Student: An aspartate stands out on a loop beside a hydrophobic patch of our target, an SRPBCC family protein from Sphingomonadales.

The target sequence is: MAVVTLAERIEAPADAVWDYVCWHGVAKLDQYSGGFFRKIEFQGDEPRVGITKTIYPHDGLPISERLESLDLADRTYRYRLTDVGSLPITDYRGYVRVTPAGPAACHLKIECEFTAVEVSEAEWIETWLAMETQLVTEIRRALAG

The starting minibinder is: MEVEAEVEYEDGSRIRRERQRFLAADGMPLDLAFILGLPFNRPLYRLVYRAGRIREVRVWEVN

Here is the predicted structure of the unmutated complex.
């Protein structure tokens, strides 16, 4: 079981960043970013504990995520992968939080726990960090432009 | 688009080159396509990480 955290200060209001990292908002970022994924299918249009989404990457099998906890006032949620698709991991749990740092800035925290399968923890941590760092880069681009 | 990665690596005393193809969004920058391809393509992931000592990775669009 490994735990990995990416924490970034973003020079944009918390609600602006939340619009891209909340449960449904990731689809907006994906379309802005030129399609990280081939498509994302959501169960429903309102976030609530127990709903799922399915991510269809351009390559590999689809991934299913289930919303496990949600605090809209605190801009925080947790989820887990219910189908890992082609990812070399099991027992994946995710965490997202956006915390204001005054009216024009915020802190974004993205965290996961996982068990590596067929790969080392260090190798998959590096891969996860690269992917999530690119996600943050795209958020900054979306908010600057 | 179809993307191909070639990994040059040390396997004991030998230098080996292996290739793996994967799919990415049309027009995606190749370095981003590689970053996003790795977690979702187990053959690519195994190639990149099983080698131990990678000397070079090259990436290009096939089509």
């Amino acid at each position: 079981m490994a735990v990995v955290t990416l924490a970034e200060r973003i020079e944009a209001p918390a609600d602006a960043v939340w619009d891209y990292v909340c449960w449904h908002g990731v689809a907006k970022l994906d379309q802005y970013s030129g399609g990280f994924f081939r498509k994302i299918e959501f169960q429903g249009d309102e976030p609530r504990v127990g709903i799922t989404k399915t991510i269809y990457p351009h390559d590999g099998l689809p991934i299913s995520e289930r919303l496990e906890s949600l605090d809209l006032a605190d801009r925080t949620y947790r989820y887990r992968l219910t189908d890992v698709g082609s990812l070399p991991i099991t027992d994946y749990r995710g965490y997202v939080r956006v915390t204001p740092a005054g009216p024009a800035a915020c802190h974004l925290k993205i965290e996961c726990e996982f068990t590596a399968v067929e790969v080392s923890e260090a190798e998959w941590i590096e891969t996860w960090l690269a992917m999530e760092t690119q996600l943050v880069t795209e958020i900054r681009r979306a908010l600057a432009g | 688009m179809e993307v191909e990665a070639e990994v040059e690596y040390e396997d004991g005393s030998r230098i080996r080159r292996e290739r793996q193809r994967f799919l990415a969004a049309d027009g995606m920058p190749l370095d981003l396509a590689f970053i996003l391809g790795l977690p979702f393509n187990r053959p690519l992931y195994r190639l990149v990480y099983r080698a131990g000592r990678i000397r070079e990775v090259r990436v290009w669009e096939v089509n």

Tutor: All structures and binding effects here are computed predictions, with no experimental measurement behind them.

Student: Is the binder's Phe40Asp variant worse at binding than the starting design?

Tutor: Yes, it is predicted to be far worse. Phe40, in the binder's first helix, nestles among target Phe37, Pro57, Ile63, Leu87 and Met131. Aspartate yields no reliable binding arrangement, probably because a small, charged group suits that greasy patch poorly.

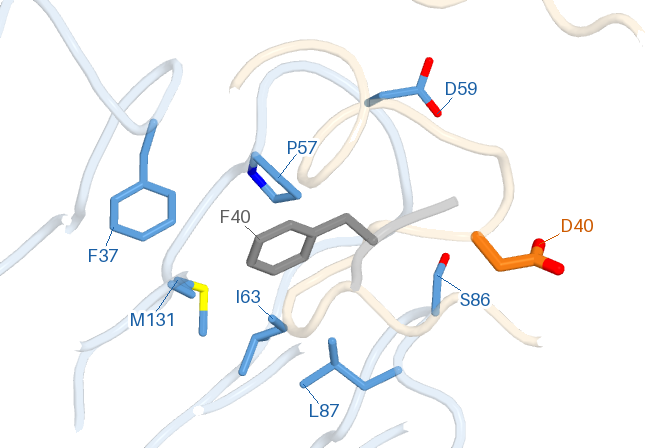
Phe40Asp is overlaid on the earlier pose near target Phe37, Ile63 and Met131, with the old side chain gray, the new orange and target residues blue. Here and below, any dashes link polar atoms that lie close in one sampled model; some don't hold up in repeat predictions, and the text doesn't count them.

Student: Is Tyr45Asn harmful or helpful to the complex?

Tutor: Harmful, by prediction. Tyr45, in the binder's second helix, lies against target Pro88, Val119, Trp124 and Thr127 and hydrogen-bonds to Trp124's backbone. Asparagine only grazes the first three, apparently lacking the reach.

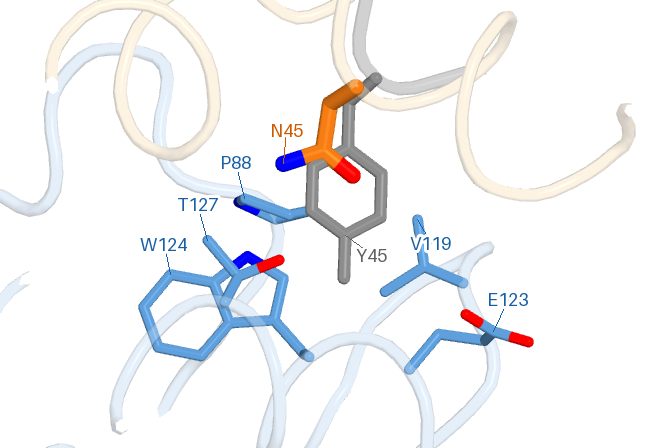
Tyr45Asn appears with target Pro88, Val119 and Trp124.

Student: Is binding lost with Phe40Leu?

Tutor: Yes, predicted binding declines sharply, and the binder's placement becomes uncertain. Hydrophobicity alone seems insufficient for this patch, which may need the ring's size and flat shape.

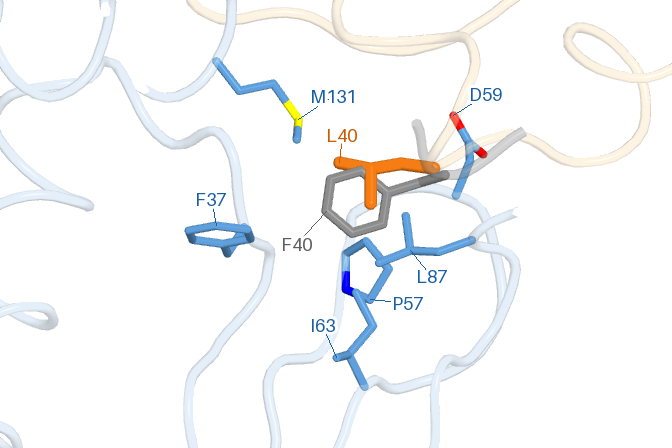
Phe40Leu appears with target Phe37, Pro57 and Met131.

Student: How would you describe the impact of Pro39Asp on binding?

Tutor: Strongly negative, the prediction suggests. The first-helix proline touches target Thr127, whereas aspartate gives no dependable complex. A charge beside the binder's Phe40 may be costly to bury.

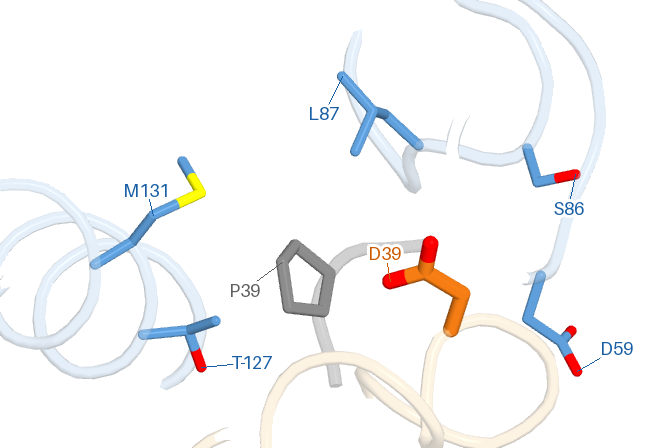
Pro39Asp is overlaid on the earlier pose near target Thr127 and Met131.

Student: Would you expect Leu23Asp to help this binder engage the target?

Tutor: No, I expect it to hinder engagement greatly. Leu23, on the binder's second strand, rests against target Asp59 and hydrogen-bonds to it through its own backbone. The variant has no settled placement, perhaps because aspartate forms strands poorly and holds negative charge near that bond.

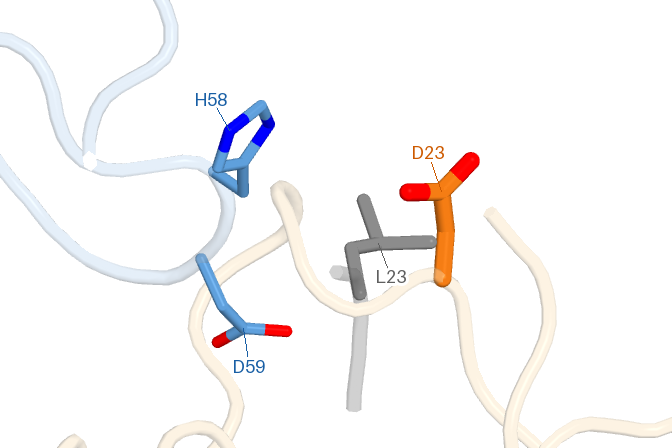
Leu23Asp is overlaid on the earlier pose near target His58 and Asp59.

Student: Does Phe22Asp bind worse than the current lead?

Tutor: Yes, much worse in the prediction. Phe22, on the same strand, also leans on target Asp59. With aspartate no convincing complex emerges, plausibly because repulsion replaces packing.

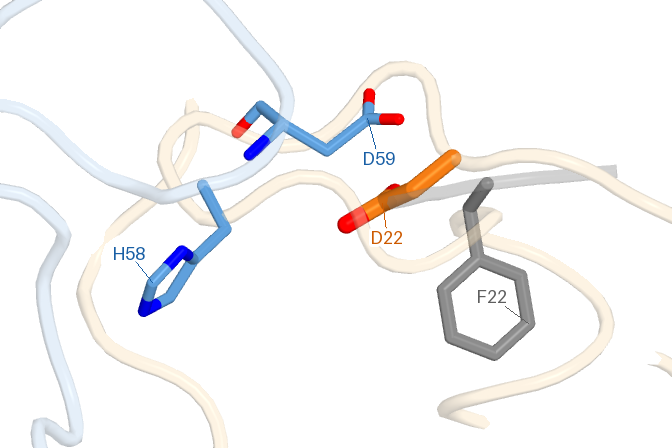
Phe22Asp is overlaid on the earlier pose near target His58 and Asp59.

Student: Does Leu23Glu harm or help the complex?

Tutor: Neither; it is predicted to be roughly neutral, so the starting design remains the current lead. Glutamate keeps the backbone bond and packing with target Asp59, though binder Tyr45 loses touch with target Pro88. Charge alone therefore cannot explain Leu23Asp. Glutamate may suit the strand better and hold its charge farther away.

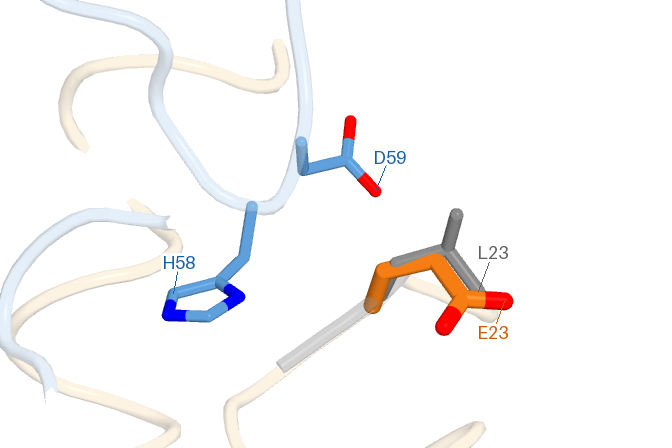
Leu23Glu appears with target His58 and Asp59.

Student: Is binding lost with Tyr45Glu?

Tutor: Yes, modelled binding declines. Glutamate touches target Pro88 and hydrogen-bonds to Trp124, but gives up the packing against Val119, Trp124 and Thr127. Binder Tyr49 also gains contact with target Ser120 and loses its bond to Thr127. As with asparagine, the missing ring seems to matter.

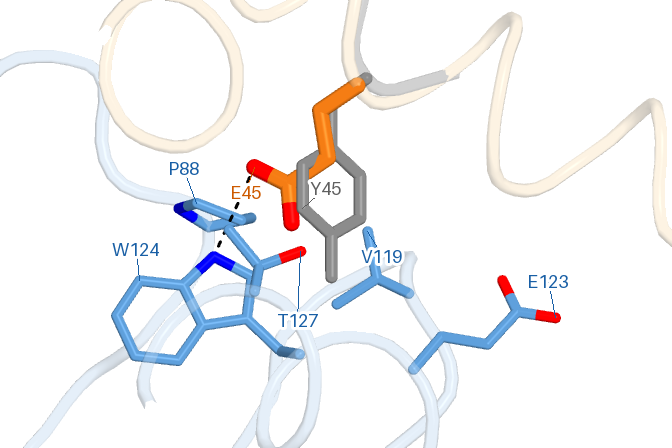
Tyr45Glu appears with target Pro88, Trp124 and Thr127.

Student: What impact does Ala25Gly have on binding?

Tutor: A very negative one is predicted. This loop alanine sits against target His58, and glycine leaves the binder's position unresolved. Removing the methyl group may both cost that contact and loosen the loop.

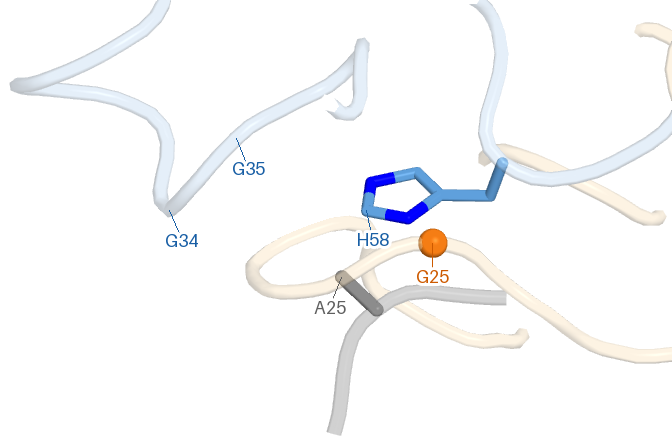
Ala25Gly is overlaid on the earlier pose near target Gly34, Gly35 and His58.

Student: Would you expect Leu38Ser to help engagement?

Tutor: No, it is expected to hinder it severely. Leu38, in the first helix, merely brushes target Thr127, yet serine yields no trustworthy complex. The contacts do not explain this.

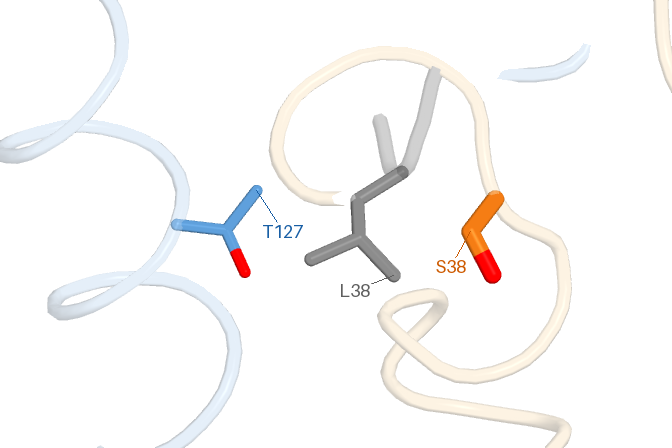
Leu38Ser is overlaid on the earlier pose near target Thr127.

Student: Is Tyr49Arg worse at binding than the current lead?

Tutor: No, it is predicted to be better, and becomes the current lead. Like tyrosine, this second-helix arginine touches target Glu123 and hydrogen-bonds to Thr127, but the hydrogen bond to Glu126 becomes a salt bridge. Positive charge plausibly suits this acidic stretch. Elsewhere, binder Pro39 gains contact with target Trp128, while binder Tyr45 loses target Pro88.

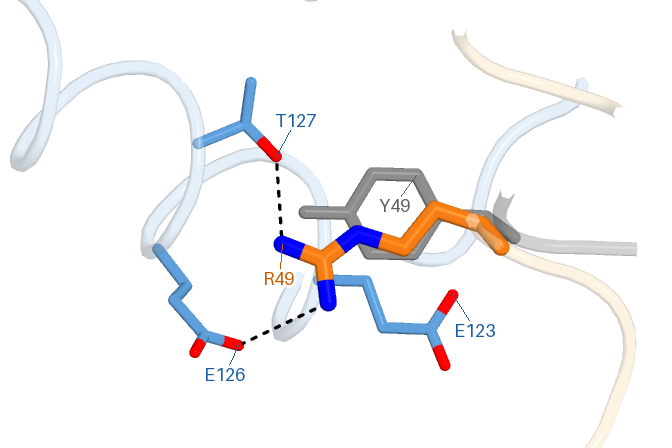
Tyr49Arg appears with target Glu123, Glu126 and Thr127.

Student: Is the next step, Ala5Val, harmful or helpful?

Tutor: Very harmful, by prediction. Ala5, on the first strand, has no consistent target contact, so contacts cannot explain why the complex becomes uncertain. Valine might crowd the binder's own fold.

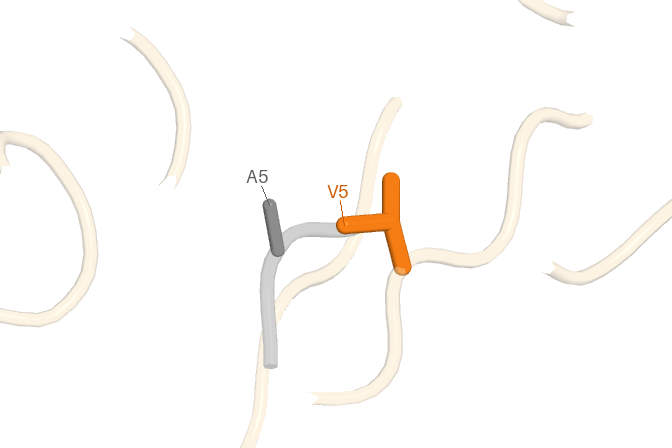
Ala5Val appears with no target residue close enough to draw.

Student: Is binding lost with Asn41Gln?

Tutor: Yes, computed binding falls steeply. Asn41, in the loop between the binder's helices, both touches and hydrogen-bonds to target Asp59. Glutamine keeps the amide but gives no reliable placement, suggesting that one extra carbon spoils the geometry.

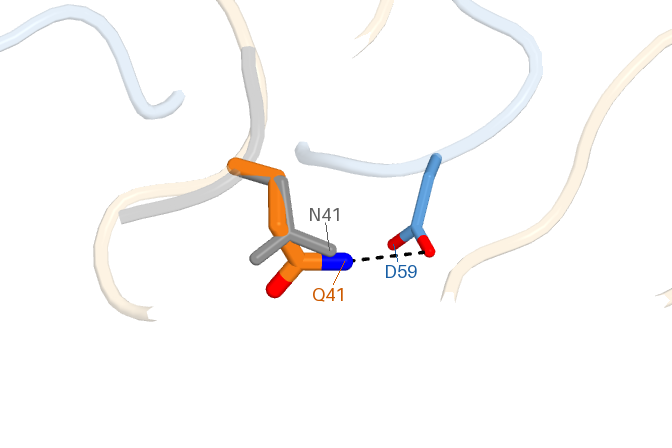
Asn41Gln appears with target Asp59.

Student: How would you describe the impact of Met28Leu?

Tutor: Strongly negative, according to the prediction. This loop methionine rests on target Tyr32, and leucine leaves the binding arrangement in doubt. A branched side chain may not fit where a slender, flexible one does.

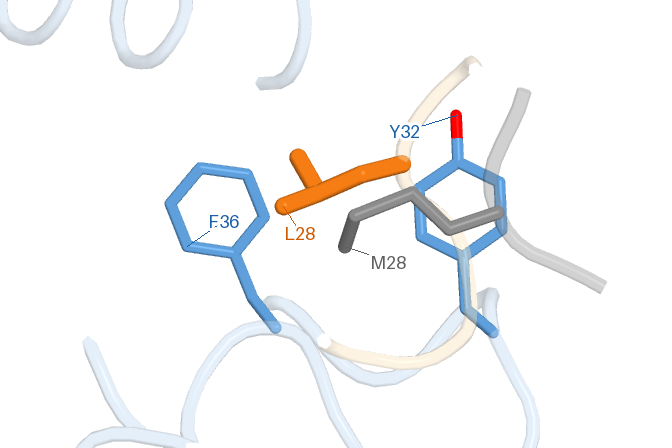
Met28Leu is overlaid on the earlier pose near target Tyr32 and Phe36.

Student: Would you expect Asn41Arg to help the binder engage?

Tutor: No, I expect a major hindrance. Arginine could in principle replace the hydrogen bond to target Asp59 with a salt bridge, but no credible complex forms. As with glutamine, excess length is a likely reason.

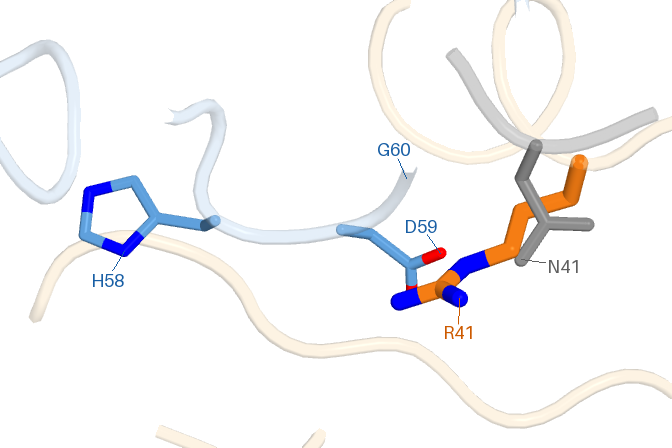
Asn41Arg is overlaid on the earlier pose near target His58, Asp59 and Gly60.

Student: Does Pro39Phe bind worse than the current lead?

Tutor: No, predicted binding is better, and the substitution is kept alongside Arg49. In the design it replaces, proline touches target Trp124, Thr127, Trp128 and Met131. Phenylalanine retains these and reaches Leu87, while binder Leu32 and Phe40 pick up target Phe36 and Phe37, respectively. The ring probably fills hydrophobic space, which also fits aspartate's poor showing here.

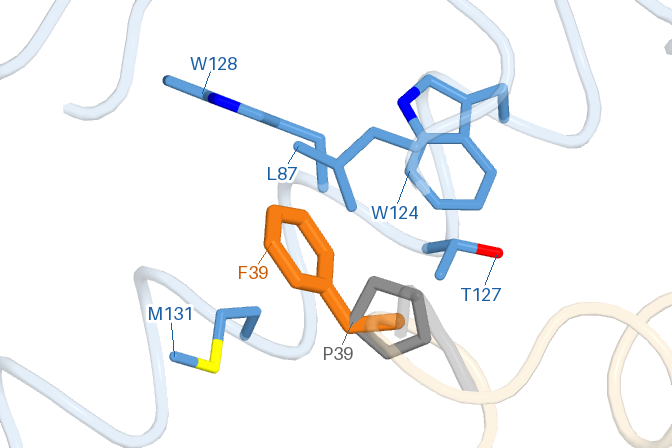
Pro39Phe appears with target Leu87, Trp124, Trp128 and Met131.

Student: Is Leu32Gln harmful or helpful to the complex?

Tutor: Helpful, by prediction, and it is carried forward. The first-helix leucine lies against target Phe36 and Gln134. Glutamine instead packs against Tyr32 and Gln134 and hydrogen-bonds to both and to Glu138, so an amide seems to suit these polar target groups. Binder Ala25, Met28 and Leu36 also gain contacts with target Tyr32, Phe36 and Gln134, respectively.

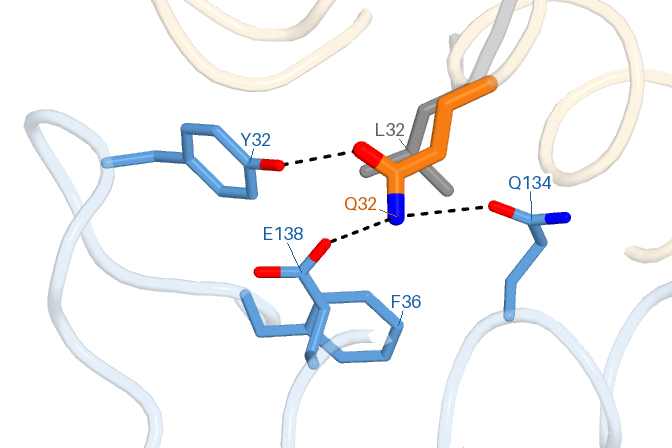
Leu32Gln appears with target Tyr32, Phe36, Gln134 and Glu138.

Student: Which design is best overall?

Tutor: The one combining Tyr49Arg, Pro39Phe and Leu32Gln, which is predicted to bind far better than the start.

Its sequence is: MEVEAEVEYEDGSRIRRERQRFLAADGMPLDQAFILGLFFNRPLYRLVRRAGRIREVRVWEVN

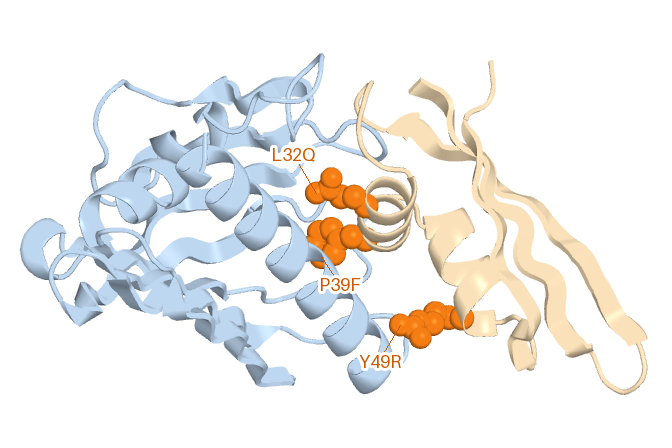
The final complex shows the target in pale blue and the binder in pale orange, with Leu32Gln, Pro39Phe and Tyr49Arg as orange spheres.

Student: So what does this target want from a binder?

Tutor: The predictions favor an aromatic center: binder Phe39 against target Trp124 and Trp128, Phe40 in the patch around target Phe37 and Ile63, and Tyr45 along target Val119 and Trp124. Around it they favor well-fitted polar partners: binder Asn41 for target Asp59, Arg49 for target Glu126, and Gln32 for target Tyr32, Gln134 and Glu138. Binder position 23 bonds through its backbone and accepts leucine or glutamate.

On the binder, they disfavor aspartate at 22, 23, 39 or 40, losing the rings at 40 or 45, and lengthening residue 41. They also favor keeping Ala5, Ala25, Met28 and Leu38, where the substitutions tried are costly despite limited or absent target contact.